# Designing a minibinder against MabA

The target is the bacterial 3-oxoacyl-[acyl-carrier-protein] reductase MabA.

Target sequence: MDIASPRACRDAVEQCVNEFGGLDILVNVAGKHQMRRTESMSDADWEQDVAVNLNGPFFLCRAALPRLLERGGNIVNVSSIAGVEGQAYSAGYCAAKHGLIGLTRALAVEYTADRLRVNAVCPGGMLTPQIEQFSAPDNPNYDLIMRTASPRGMMQPLDVANVIAFLASDAAAAIHGAVYRVDNGKGAG

Starting binder, 63 residues: KKKRRPIIINVNGVIPVPVPVEVDDDDDDDEFVEKLGKLLFDVFTEDPDDAVRILDELVEDDE

A model of the two together, with the target as the first chain:
């Protein structure tokens, strides 16, 4: 079973260092979300949610940290509003995205004395090609699914991309260990 | 002199496809944010394989 590749993560960091002389920023944007009834999730479904949304980012963080520490770099982990609240039909996804928030906070605390910054972004709904691939389970309760929607509507991908870019920039020098919701107001009420 | 920031973007799930890129940081945080934001926008809106191809094309133009 192929879950994640620690070797691929180490190789990518070595490639970056060999090609560009170092590493300043790691952005973990990888994610996959498939809705399923929890009682019907296979072991493999659960393992894939964890592998994609948590293990991959961890392996890359671990590989990148020595190089980020050398240069005073930073990490931006793209979680989800599912990382800070519950979502129906999303047990594995929520667990993994909450885990990514925990990882972000653990690293931020551990490296308090270093020039490293580690932050998370928790986006809500975006208008992406991936949204068109969403499918609900059979005969779902749509009221539960719609609980995640902002009354202000879906965001444009650039709205979220700009926040990530800001957090990765030197303008965010005082931001460390943040769990930053970008959800178009969904969580305010 | 031109300042360049080596970045890895993780764009694939089960087997990460980390993409090393370099973004110019020419003394202007607004310009850096704009450049990185556009890059991340492309990542969000493309298939992971297409995102890697777009990043490769940027490297080819850097002579």
């Amino acid at each position: 079973m192929d879950i994640a590749s620690p070797r691929a993560c180490r190789d990518a960091v070595e490639q970056c260092v060999n090609e560009f002389g170092g590493l300043d920023i790691l952005v973990n944007v990888a994610g996959k979300h498939q809705m399923r009834r929890t009682e019907s999730m296979s072991d493999a479904d659960w393992e894939q949610d964890v592998a994609v949304n948590l293990n991959g980012p961890f392996f890359l963080c671990r590989a990148a940290l020595p190089r980020l520490l050398e240069r005073g770099g930073n990490i931006v982990n793209v979680s989800s509003i599912a990382g800070v609240e519950g979502q129906a039909y999303s047990a594995g996804y929520c667990a993994a995205k909450h885990g990514l928030i925990g990882l972000t906070r653990a690293l931020a605390v551990e490296y308090t004395a270093d020039r490293l910054r580690v932050n998370a972004v928790c986006p809500g709904g975006m208008l992406t090609p991936q949204i068109e691939q969403f499918s609900a389970p059979d005969n779902p309760n749509y009221d539960l699914i719609m609980r995640t929607a902002s009354p202000r509507g879906m965001m444009q991908p650039l709205d979220v991309a700009n926040v990530i870019a800001f957090l990765a920039s030197d303008a965010a020098a005082a931001i460390h260990g943040a769990v930053y919701r970008v959800d178009n107001g969904k969580g305010a009420g | 002199k031109k300042k360049r920031r080596p970045i890895i973007i993780n764009v694939n799930g089960v087997i990460p496809v980390p993409v090393p890129v370099e973004v110019d940081d020419d003394d202007d945080d607004d310009e850096f944010v704009e450049k990185l934001g556009k890059l991340l926008f492309d990542v969000f809106t493309e298939d992971p394989d297409d995102a890697v191809r777009i990043l490769d094309e940027l490297v080819e133009d850097d002579e």

All structures and changes in binding described here are computed, and none has been confirmed by measurement.

## The binder's strands and connecting loop

Round 1 makes G13K, at a loop glycine that only grazes target V52. Modeling suggests that the binder loses affinity. The lysine finds no lasting contact, so its bulk and charge appear to bring nothing in return. The starting design remains the current lead.

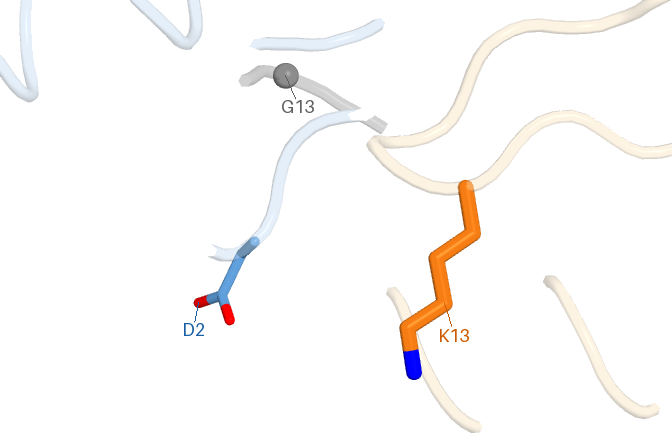
G13K near target D2, with the old binder laid onto the new pose; in close-ups, old side chains are gray, new ones orange and target residues blue. Dashes in these pictures mark polar contacts in a single prediction; the text goes by what most predictions agree on, which may be fewer bonds.

Round 2 combines I8F+P18E+L36H. Binder I8 pairs its backbone with target I25 and V27 and packs against V13, C16, L23 and L26; binder P18 rests on target A12 and L60, and binder L36 on target A165. The predicted outcome is a large loss of engagement, with no reliable pose. Crowding or added polarity at these greasy sites could be responsible, but the mutations cannot be separated.

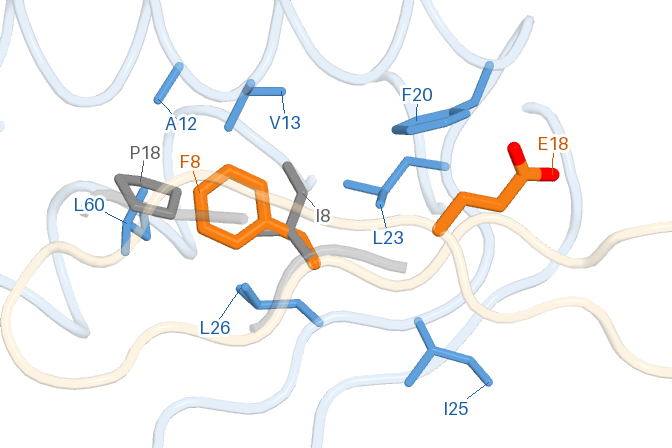
I8F and P18E with target A12, V13, F20, L26 and L60.

Round 3 tries I7L+I8M+E22I. Besides I8, this alters I7, which lies on target I25, and E22, which lies on target F20. In the model, these changes make for a worse binder. L7 keeps its contact, M8 trades target L26 for A12 and L60, and I22 has no stable partner. Losing two β-branched residues, which suit strands, may contribute.

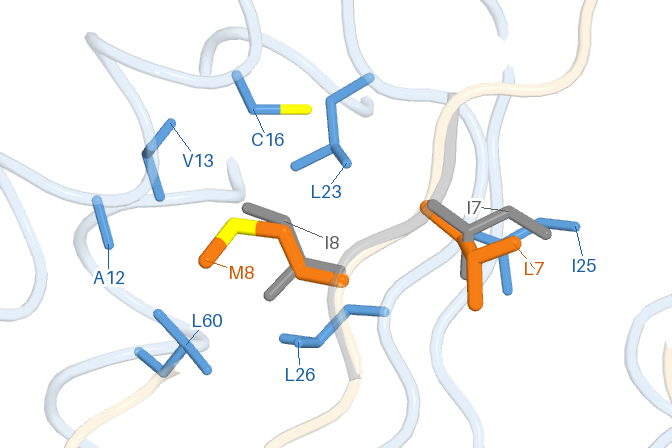
I8M and I7L with target V13, C16, L23, I25 and L26.

## The binder's strands and first helix

Round 4 makes P6K+V21G+F44L. Binder P6 packs on target F20, G22 and D24, while binder V21 brushes target F20. On the first helix, F44 reaches target V29, P157, V160, A161 and I164. For binding, the combination is predicted to be harmful, and the binder cannot be placed with confidence. Two well-packed rings disappear together, so neither can be singled out.

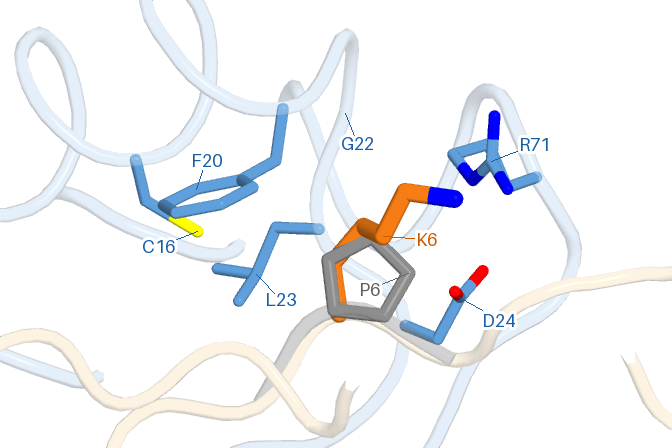
P6K with target F20, G22, L23 and D24.

Round 5 tests L40K alone, replacing a helix leucine that sits against target A161, I164 and A165. The variant is predicted to bind far worse, and no dependable pose emerges. The likely cause is a charge forced into a nonpolar patch that offers no compensating partner.

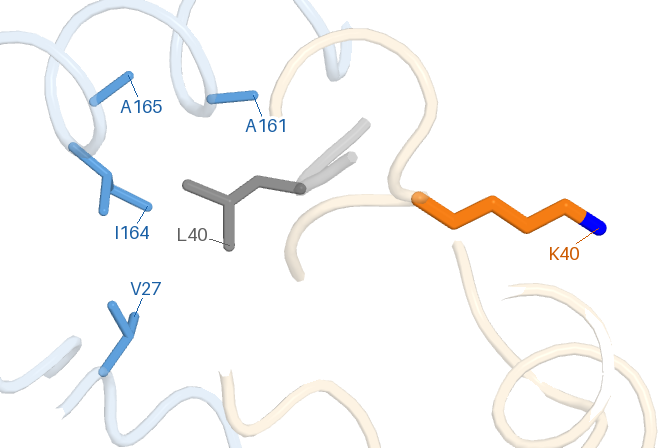
L40K near target A161, I164 and A165, with the variant laid onto the earlier design's pose.

Round 6 makes K3I+V11I+L40K. The two additional binder sites are marginal, with K3 skimming target D170 and V11 skimming target V29 and A30. Relative to the current lead, the set seems to strongly disfavor complex formation in the model. The pose is again uncertain, and L40K alone could account for that.

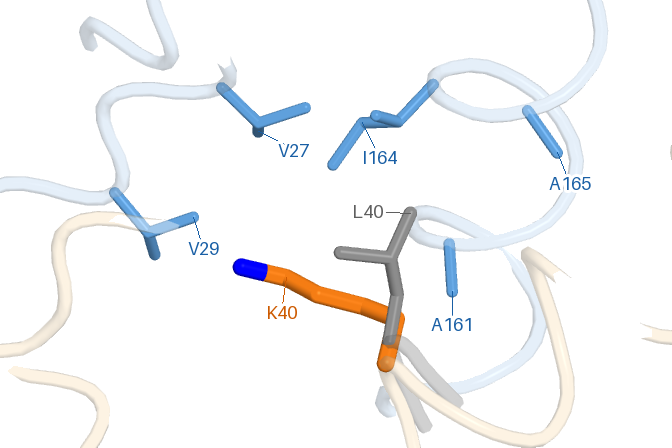
L40K with target V27, V29, A161, I164 and A165.

Round 7 introduces I7S+N12V+G13Y. Binder I7 packs on target I25, while loop residues N12 and G13 lightly touch target A30 and V52, respectively. Modeling suggests a large loss of affinity and yields no trustworthy pose. Weaker strand packing and a bulkier loop are both plausible causes. The starting design is still the current lead.

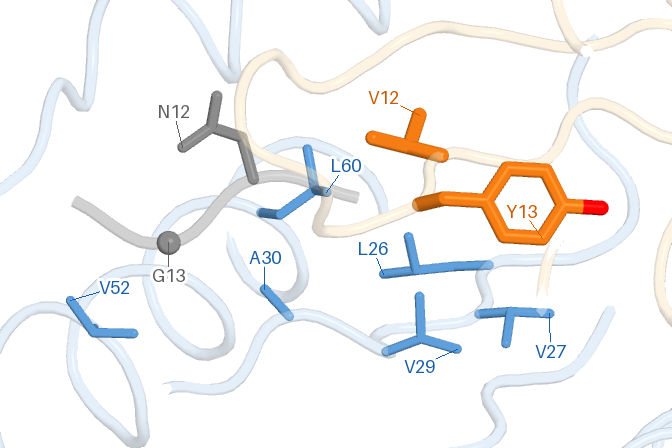
N12V and G13Y near target V29, A30 and V52, with the variant laid onto the earlier design's pose.

## Along the first helix

Round 8 makes F41V, where the binder's phenylalanine rests on target P157 and L158. The predicted outcome for engagement is a large improvement. Valine keeps both partners, while binder N12 and G13 gain backbone hydrogen bonds to target V29 and binder V14 reaches target D2. The local contacts do not explain the gain, though a smaller side chain may let the whole binder seat better. F41V is carried forward in the current lead.

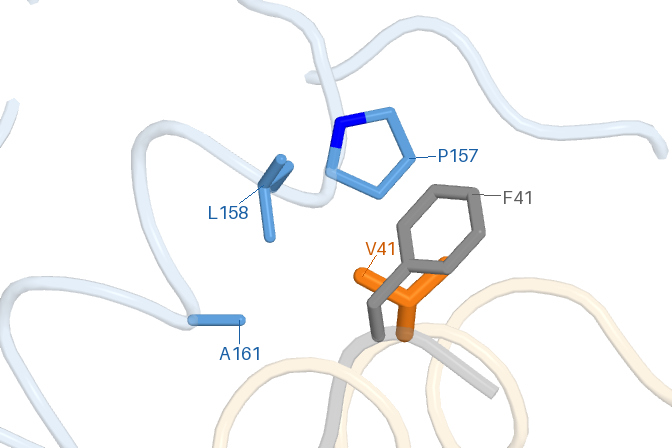
F41V with target P157, L158 and A161.

Round 9 tries D29S. This binder aspartate lies near the like charge of target D170, and both packs on target A171 and hydrogen-bonds to its backbone. The computed result is an essentially unchanged binder. Serine keeps the hydrogen bond and removes the repulsion, but the packing goes, as does the bond from binder N12 to target V29. These effects may cancel, and the mutation is not kept.

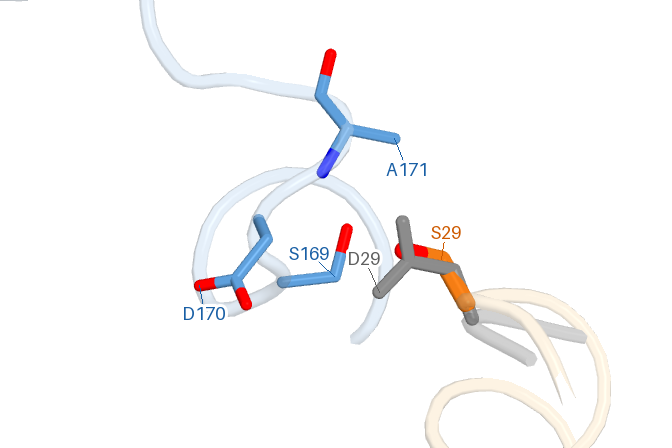
D29S with target S169, D170 and A171.

## The second strand

Round 10 makes P16L, at a binder proline nestled against target C9, A12 and L60. For binding, this is predicted to be very harmful. Leucine holds no steady contact. Binder I15 now meets target C9 and A12, while binder G13 loses its bond to target V29, suggesting that the strand shifts without its proline.

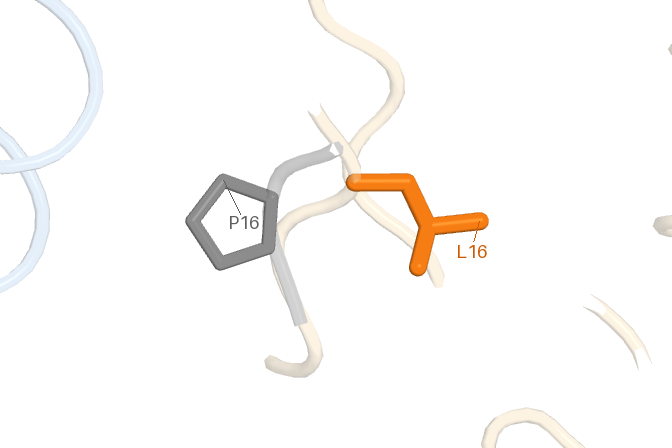
P16L, with the old binder laid onto the new pose and no target residue close enough to draw.

Round 11 tests P18Y. In the current lead, this proline touches target A12, Q15, C16 and F20. The variant is expected to bind much worse. Tyrosine gains target E19 but gives up A12, and binder G13 and V14 lose their links to target V29 and D2. The large ring may displace the strand and adjoining loop.

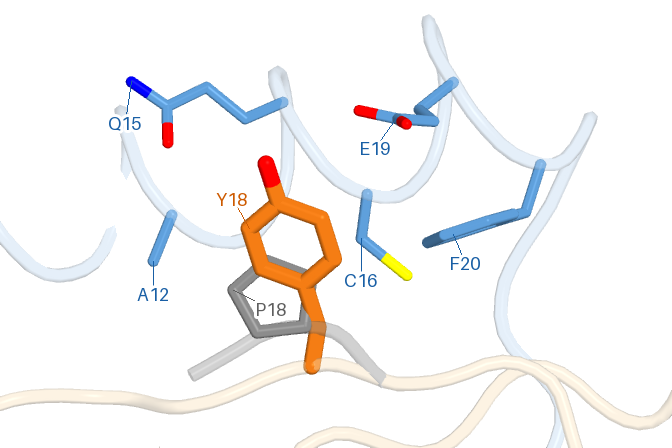
P18Y with target A12, Q15, C16, E19 and F20.

## The helices and the loop between them

Round 12 combines D29E+E46L+V59A. Binder D29 sits by target D170 and A171, E46 grazes target Q130, and V59 packs on target F20. Relative to the current lead, the set is predicted to favor complex formation. E29 packs on target S169 and D170 and hydrogen-bonds to the D170 backbone, although the like charges remain close. The L46 backbone bonds to target Q130, while A59 largely withdraws from target F20. The new bonds may help, but no single mutation can take the credit. All three join F41V in the current lead.

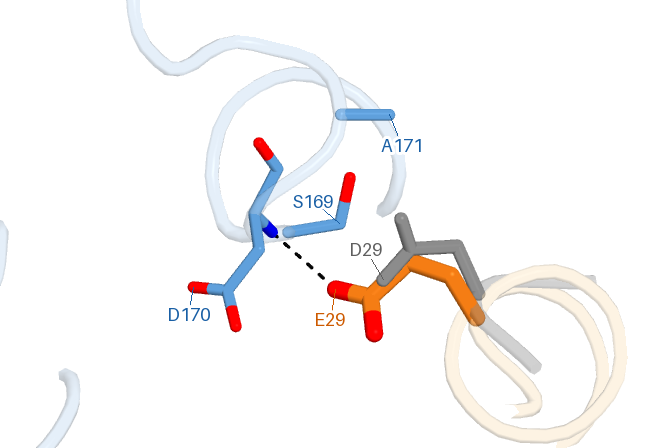
D29E with target S169, D170 and A171.

## The strand and loop contacts

Round 13 makes P16I, replacing the proline that lies on target C9, A12 and L60. Modeling suggests that affinity falls sharply. Isoleucine makes no lasting contact, and binder I8, N12 and G13 lose their links to target L60, D2 and V29, respectively. Even a greasy, strand-favoring residue apparently cannot stand in for the ring.

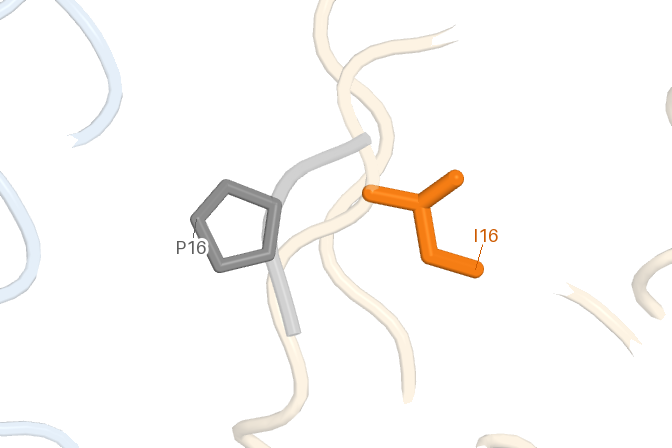
P16I, with the old binder laid onto the new pose and no target residue within drawing range.

Round 14 tries K3R+V14E+E22V. Binder K3 and E22 have no steady partners in the current lead, whereas V14 packs on target D2, I3, A4 and V52. The predicted outcome for engagement is a loss. R3 forms a salt bridge to target D170, but binder R5 loses its own, and V22 gains target F20. E14 only skims target D2, so lost packing and neighboring negative charges may outweigh the additions.

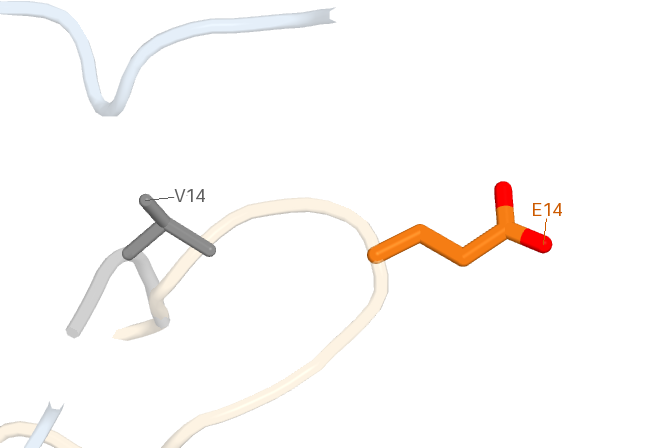
V14E, with the old binder laid onto the new pose and no target residue near enough to show.

Round 15 makes N10W. The binder's asparagine hydrogen-bonds to target N28, packs on N28 and L60, and pairs its backbone with V27 and V29. By prediction, tryptophan makes for a far worse binder. It preserves the backbone pairing and touches target A4, G56 and L60, but the N28 bond goes, along with contacts from binder N12, G13 and V14. Its bulk probably pushes that loop aside.

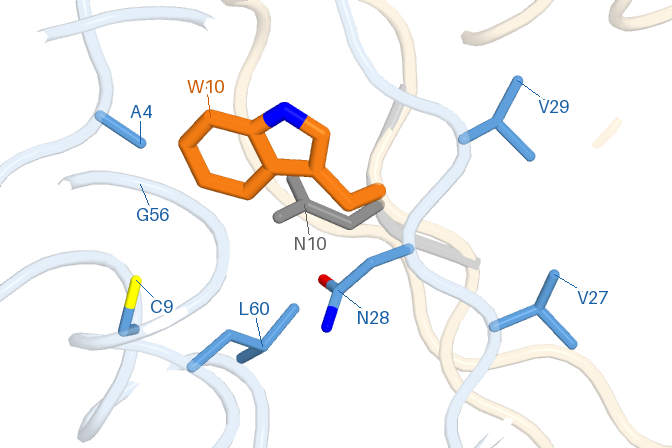
N10W with target A4, N28, G56 and L60.

Round 16 tests P16D, placing an acid at the binder site facing target C9, A12 and L60. For binding, this is computed to be severely harmful. Aspartate finds no stable partner, and the same neighboring contacts vanish as with P16I. Since greasy and charged replacements both fare badly, proline's compact shape and backbone restraint are probably what matter.

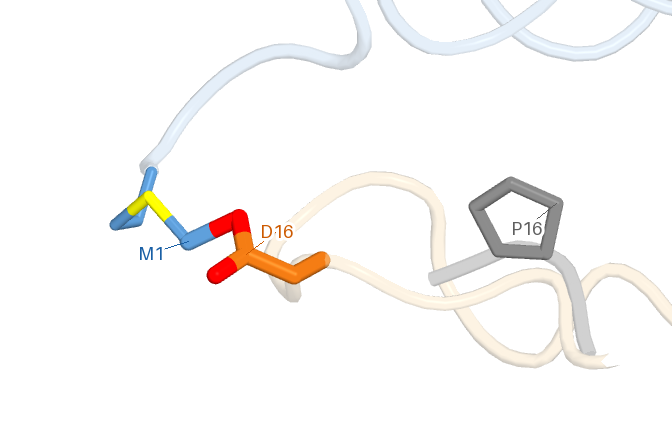
P16D and target M1, with the old binder laid onto the new pose.

Round 17 combines G13S+V14I+P20A. Binder G13 bonds to the backbone of target V29, V14 packs on target D2, I3, A4 and V52, and P20 rests on target F20. The variant is predicted to bind less well. S13 bonds to target A4 and V52 instead, I14 retains only glancing contacts, and A20 still meets target F20. The loop appears to rearrange, though the individual effects are unresolved.

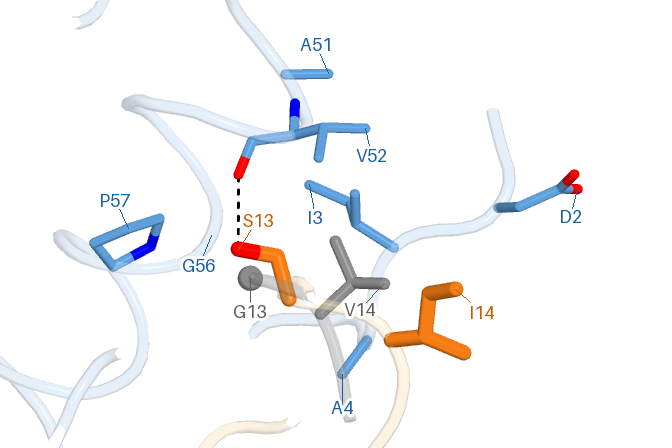
G13S and V14I with target D2, I3, A4 and V52.

## The face of the first helix

Round 18 makes G37A, at a binder glycine only loosely touching target L158, A161 and A165. Relative to the current lead, it seems to leave predicted complex formation unaffected. Alanine packs on target A161 and N162, perhaps offset by binder V33 losing target F166 and binder L46 losing its bond to target Q130. The mutation is not kept.

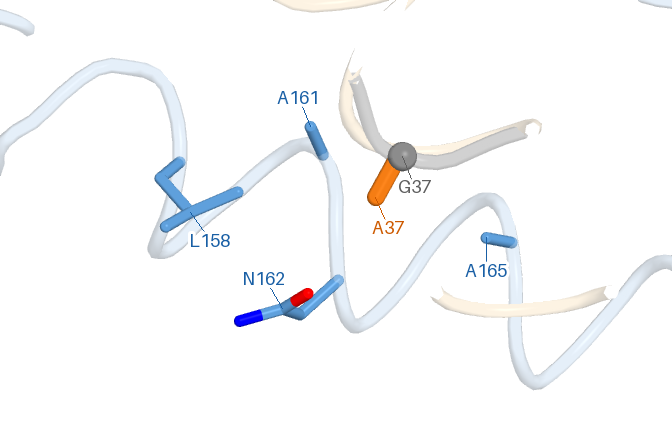
G37A with target L158, A161, N162 and A165.

## What MabA asks of a binder

The best design, from round 12, carries D29E+F41V+E46L+V59A. It has a confidently modeled interface and is predicted to bind far better than the start.

Final sequence: KKKRRPIIINVNGVIPVPVPVEVDDDDDEDEFVEKLGKLLVDVFTLDPDDAVRILDELAEDDE

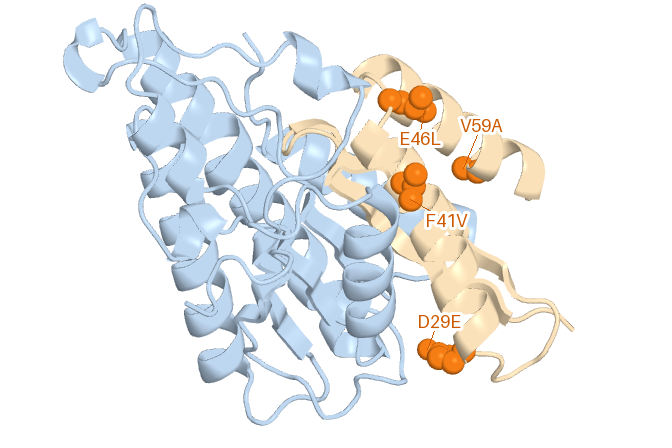
The final complex, with the target pale blue, the binder pale orange and side chains that differ from the start as orange spheres.

The predictions favor a binder strand that pairs with the target backbone from D24 to V29, with I8 filling a nonpolar patch and a small polar N10 bonding to target N28. Next come a compact G13, a nonpolar V14, and prolines at 16 and 18 against the target helix bearing A12. Support is strongest for N10, P16 and P18, each tested alone.

On the binder's first helix, they favor nonpolar L40 and F44 against target A161 and I164, though F44 is never varied alone, and valine over phenylalanine at 41. Binder positions 29 and 37 tolerate modest changes. The predictions argue against charge at 40, bulk at 10, 13 or 18, replacing P16, and new local contacts that come at the cost of the loop's hold on target D2 and V29.